User: What chemical problem does this site on a Campylobacterales thioredoxin pose for a nanobody?

Target: MQKINVVCATCLKINKIPKKDSYKKALCGECKNSLLEKNILDVNEYNLDHILMNSDIPVIIDFWAPWCGPCKSFSPIFEETSKSFVLKALFIKINTQEEQNIAQKYGIQSIPTLVIFKNAEEIKRVSGLIDPTKLSILVQDHL

Starting nanobody: DVQLQASGGGSVQAGGSLRLSCVASQNIFENAISGWYRQVPGSQRERVALISGDRTNYAGSVEGRFTISRDNAKNSIYLQMNNLKPEDSAVYYCRAFNGVSYWGQGTQVTVSS

Advisor: The site mixes exposed nonpolar side chains with charged and polar ones, so a binder must cover the former without stranding the latter. The target's helical M53 sits among D49, H50 and N54, while K105, Y106 and F117 form another patch. All structures and binding outcomes here are computed, not measured. Numbering runs sequentially along each chain, without an antibody scheme.

User: Do R95W and G99Y, both in CDR3, make the nanobody a weaker binder?

Advisor: Yes, far weaker in the prediction. Binder R95 originally hydrogen-bonds to the target's A120 backbone and rests against E121, while G99 grazes K105 and Y106. The variant has no reliable pose. Either bulky ring could be responsible, and the starting design stays.

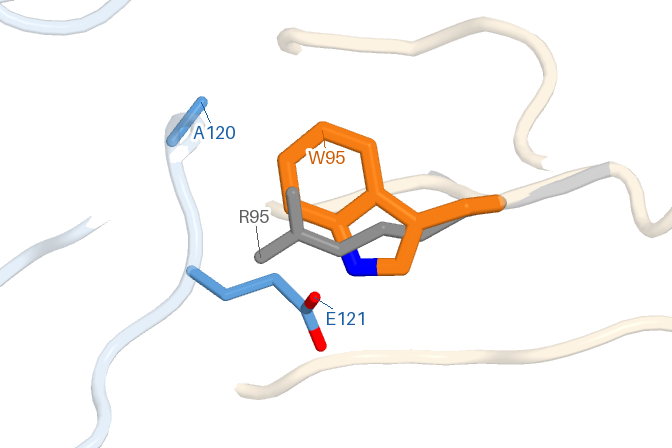
R95W overlaid on the earlier pose near A120 and E121, with the old side chain gray, the new one orange and target residues blue. These views use one predicted model apiece and draw its polar contacts as dashes; only those that persist from model to model count as bonds in the text.

User: Is predicted binding lower or higher after R55K in CDR2 with R95Q?

Advisor: Much lower, with no dependable placement. Binder R55 normally lies against the target's H50 and M53. Lysine keeps its charge but lacks the flat guanidinium group, while glutamine shortens and neutralizes position 95. Their effects cannot be separated.

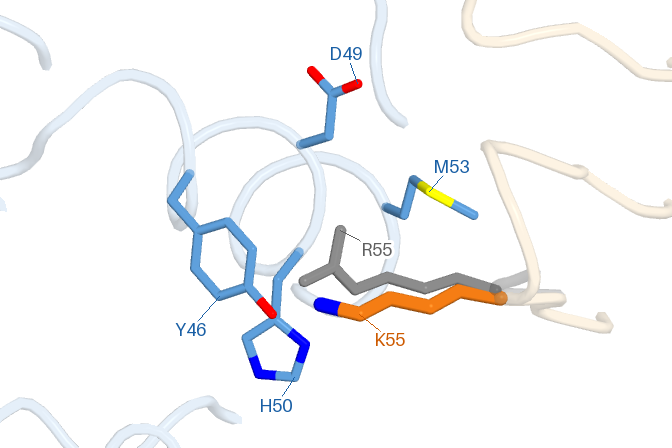
R55K overlaid on the earlier pose near target H50 and M53.

User: Weaker or stronger: the binder with G99D alone?

Advisor: Far weaker, as modelled. An acid near the target's K105 sounds attractive, yet no convincing complex emerges. The loop may need glycine's small size or backbone freedom.

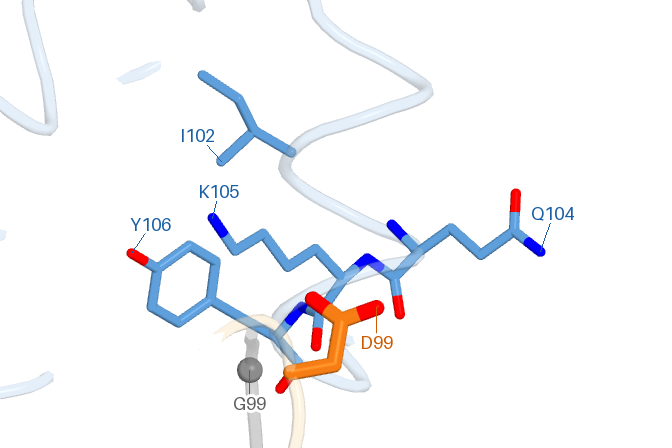
G99D overlaid on the earlier pose near target K105 and Y106.

User: What consequence does F97L in CDR3 have?

Advisor: Predicted binding becomes stronger, making this the best design so far. Phenylalanine presses against the target's Y106 and F117, whereas leucine only brushes those and A120. Binder R95 also stops resting against E121. These lighter contacts do not explain the gain, though a smaller hydrophobic group may fit more easily.

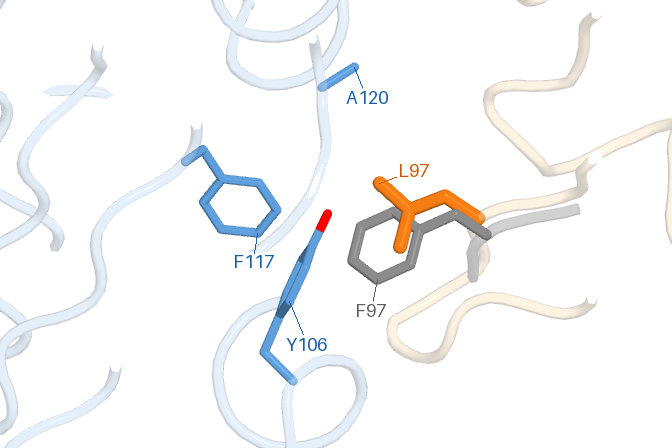
F97L beside target Y106, F117 and A120.

User: Does L97F with neighboring N98D weaken binding?

Advisor: Yes, greatly, by prediction, and the pose becomes uncertain. Binder N98 had touched and hydrogen-bonded to the target's K105. Since F97 merely restores the starting residue, suspicion falls on aspartate, despite its charge complementing lysine.

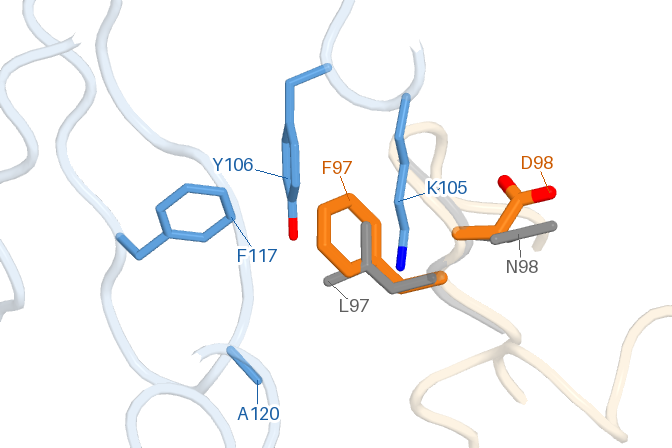
L97F and N98D near target K105, Y106 and F117.

User: Is binding lower or higher after N98F?

Advisor: Much lower in the model. Phenylalanine still lies against the target's K105 but cannot make asparagine's hydrogen bond. Together with the aspartate result, this suggests a preference for a small, neutral polar group.

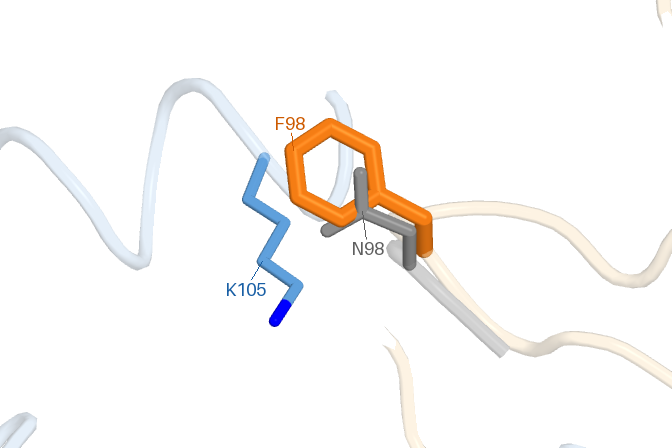
N98F beside target K105.

User: Weaker or stronger: S52D with R55K in CDR2?

Advisor: Predicted to be far weaker, without a trustworthy pose. Binder S52 hydrogen-bonds to the target's D49 and contacts M53. Aspartate would replace that hydroxyl with a negative charge facing another, a plausible penalty, although K55 may contribute too.

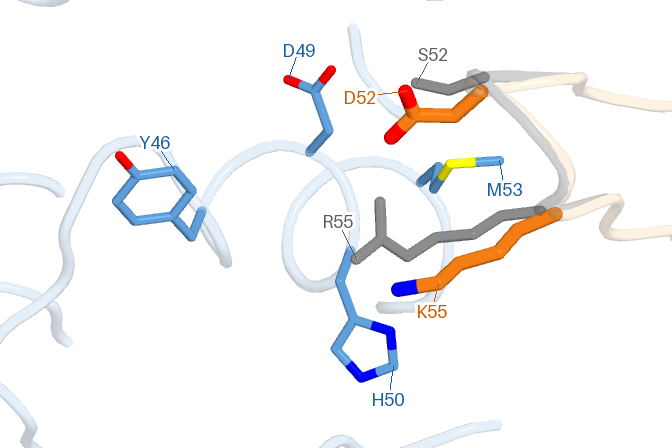
S52D and R55K overlaid on the earlier pose near target D49, H50 and M53.

User: What consequence does T56Q in CDR2 have?

Advisor: Essentially none for predicted binding, so T56 stays. Threonine skims the target's M53 and N54, and glutamine skims only M53. The position looks peripheral enough to accept either polar side chain.

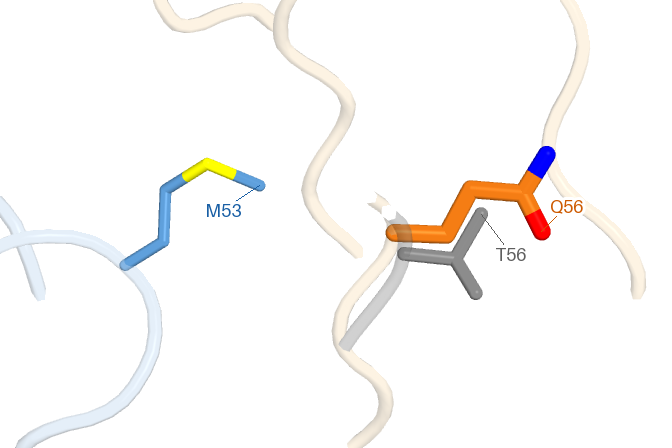
T56Q beside target M53.

User: Do I33L in CDR1 and V100R in CDR3 make it a weaker binder?

Advisor: No, a stronger one by prediction, and both mutations carry forward. Binder I33 contacts the target's D49, L52 and M53, and leucine keeps D49 and M53. V100 has no persistent contact, while arginine just reaches K105. These shifts neither explain the gain nor show which mutation earns it.

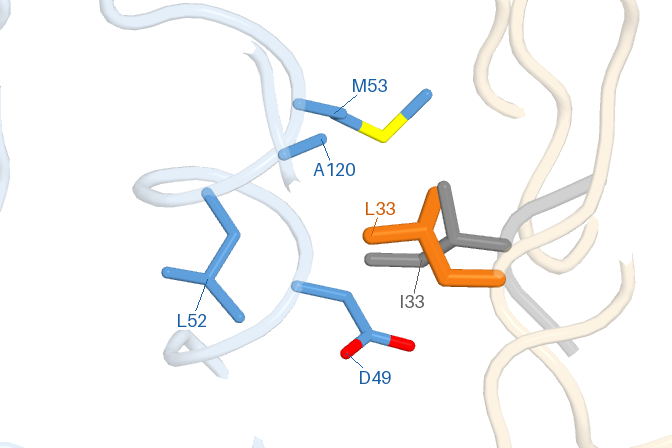
I33L near target D49, L52 and M53.

User: Is binding lower or higher after G99I?

Advisor: The prediction is much lower. Glycine's light touch on the target's K105 and Y106 gives way to an unresolved binding mode. Branched isoleucine might crowd the site or restrict the loop.

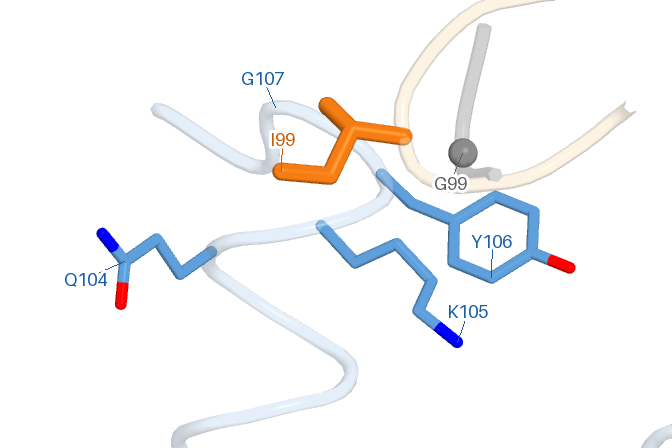
G99I overlaid on the earlier pose near target K105 and Y106.

User: Weaker or stronger: R55Y with L97I?

Advisor: Far weaker, as computed. Tyrosine keeps arginine's contact with the target's M53 but loses H50, and residue 97 moves from F117 to Y106. The binder's N31 and G99 gain backbone hydrogen bonds to K105, and R95 meets E121 again. Those additions apparently fail to compensate.

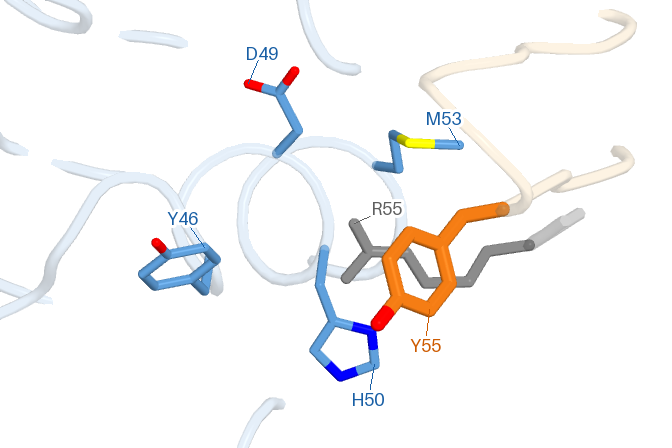
R55Y near target H50 and M53.

User: What consequence does L33E have?

Advisor: Modelled binding becomes much weaker, and no credible pose remains. Leucine covers the target's D49 and M53. Glutamate would put charge against methionine and beside another acid, probably suiting neither.

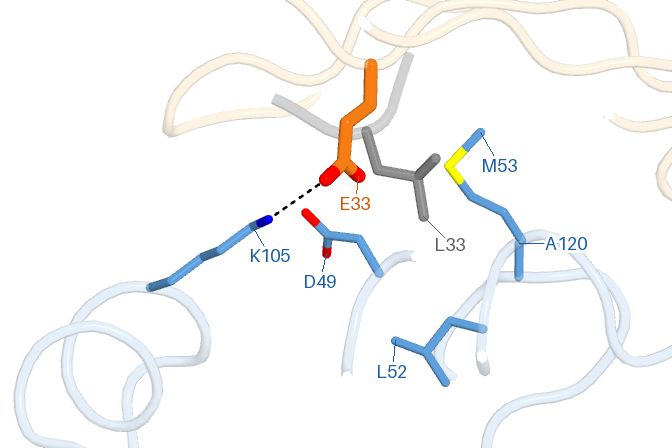
L33E near target D49, L52 and M53.

User: Does L33V with L50F in CDR2 weaken binding?

Advisor: Yes, the model predicts a large loss and cannot place the binder reliably. Both leucines contact the target's M53. Valine could leave a gap and phenylalanine could crowd it, so staying hydrophobic is evidently not enough, whichever mutation is at fault.

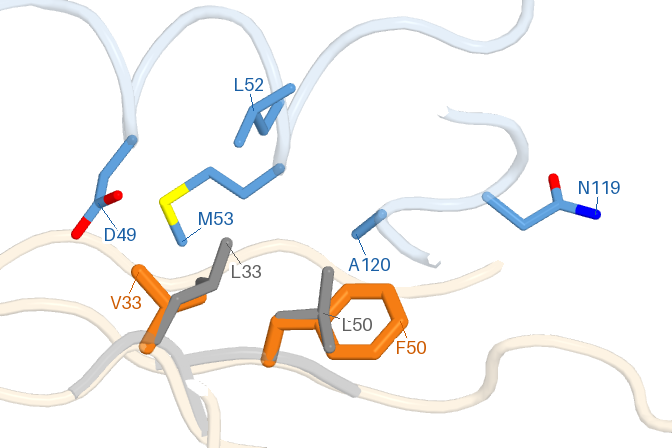
L33V and L50F overlaid on the earlier pose around target M53.

User: Is binding lower or higher after L97F with G99D?

Advisor: Predicted binding is much lower, with no settled pose. The pair replaces the leucine against the target's F117 and the glycine beside K105 and Y106. Each change runs against an earlier single-mutation result, so both may contribute.

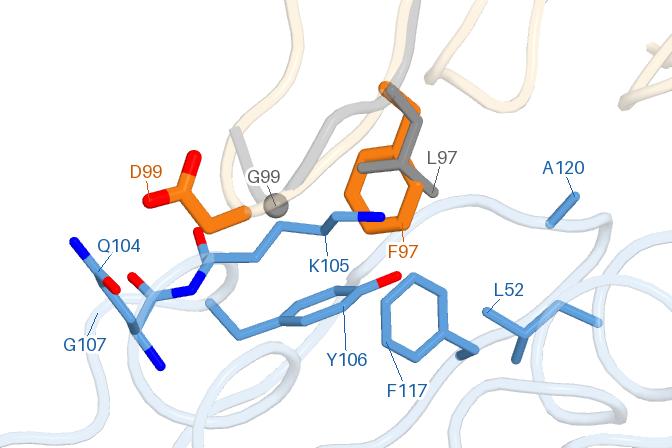
L97F and G99D overlaid on the earlier pose near target K105, Y106 and F117.

User: Weaker or stronger: L97I alone?

Advisor: Weaker in the prediction, so leucine stays. Isoleucine again trades the target's F117 for Y106. Elsewhere, the binder's N31 backbone bonds to K105, L33 reaches L52 and L50 reaches A120. Branching nearer the backbone may spoil the fit despite these additions. The larger loss alongside R55Y suggests that tyrosine carries its own cost.

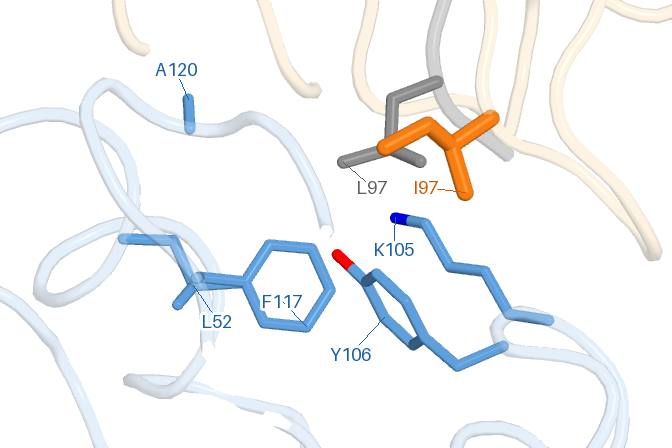
L97I near target Y106 and F117.

User: What consequence does G99M have?

Advisor: Binding is expected to become far weaker. Even flexible, unbranched methionine yields no dependable complex when it replaces the glycine beside the target's K105 and Y106. That points toward a need for glycine itself.

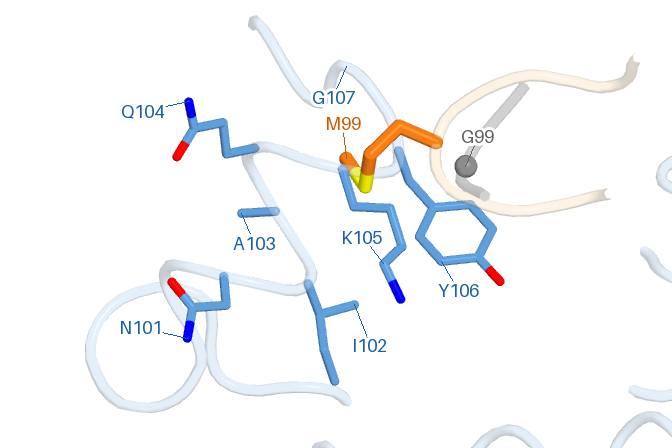
G99M overlaid on the earlier pose near target K105 and Y106.

User: Does R55E make it a weaker binder?

Advisor: No, a far stronger one in the prediction, and it becomes the best design so far. Glutamate keeps arginine's contacts with the target's H50 and M53 and adds hydrogen bonds to H50 and N54. Its carboxylate is a good acceptor for histidine and asparagine donors, which likely explains the gain. Arginine and tyrosine show no such bonds here.

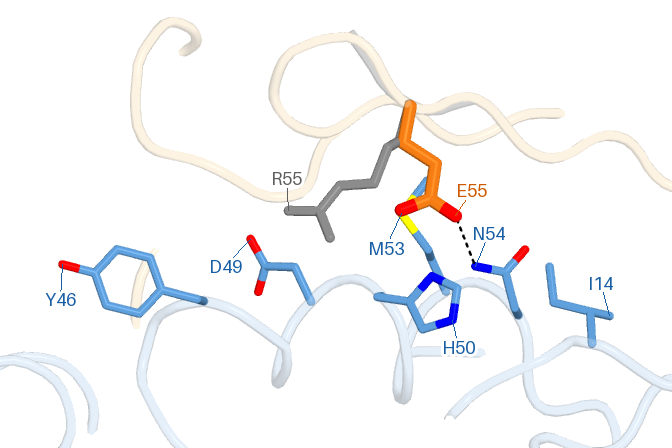
R55E near target H50, M53 and N54.

User: Is binding lower or higher after L33H with G99W?

Advisor: Much lower, as modelled, with the pose left uncertain. Histidine puts a polar ring where leucine meets the target's D49 and M53, and tryptophan replaces the glycine beside K105 and Y106. Earlier results make both suspect, and neither is kept.

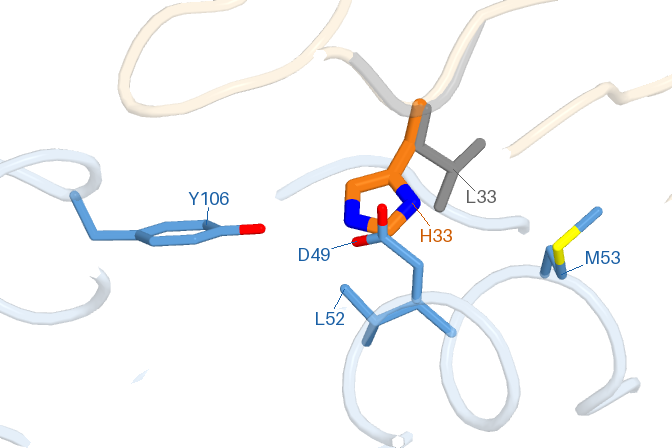
L33H overlaid on the earlier pose near target D49, L52 and M53.

User: Which design is best overall?

Advisor: The one combining I33L, R55E, F97L and V100R. It has a confidently modelled interface and is predicted to bind far better than the start.

Final nanobody: DVQLQASGGGSVQAGGSLRLSCVASQNIFENALSGWYRQVPGSQRERVALISGDETNYAGSVEGRFTISRDNAKNSIYLQMNNLKPEDSAVYYCRALNGRSYWGQGTQVTVSS

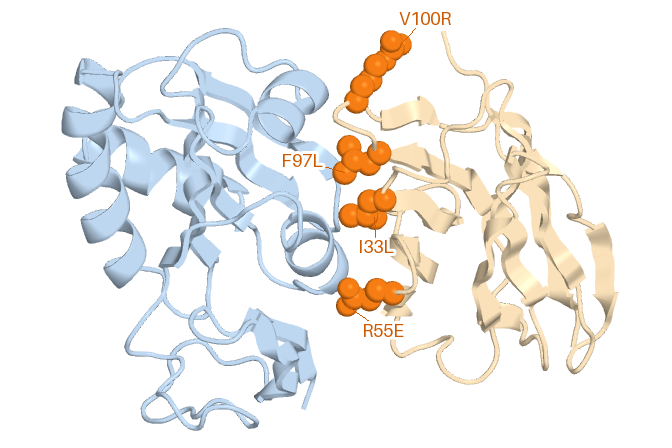
The final complex, with the target pale blue, the binder pale orange and side chains that differ from the start as orange spheres.

User: What does this target want from a binder?

Advisor: The predictions favor covering the target's M53 with binder L33 and L50, surrounded by matched polar groups. Binder S52 bonds to D49, E55 to H50 and N54, and N57 to N54 and the M53 backbone. The acceptor at 55 gives the clearest gain.

In CDR3, they favor leucine at 97 against the target's F117, asparagine at 98 beside K105, and glycine at 99. Binder R95 bonds to the A120 backbone, though it is never changed alone.

The framework also contributes in the final model, although no step tests it. Binder R45 and R47 form salt bridges with the target's E121 and D56, Y37 and R47 hydrogen-bond to N119, and W103 lies against E121.

The predictions argue against replacing G99, putting aspartate or phenylalanine at 98, or using isoleucine or phenylalanine at 97. They also discourage acids facing the target's D49 and, more tentatively, reshaping the leucines around M53. Shape and well-placed hydrogen bonds appear to matter more than simply adding contacts.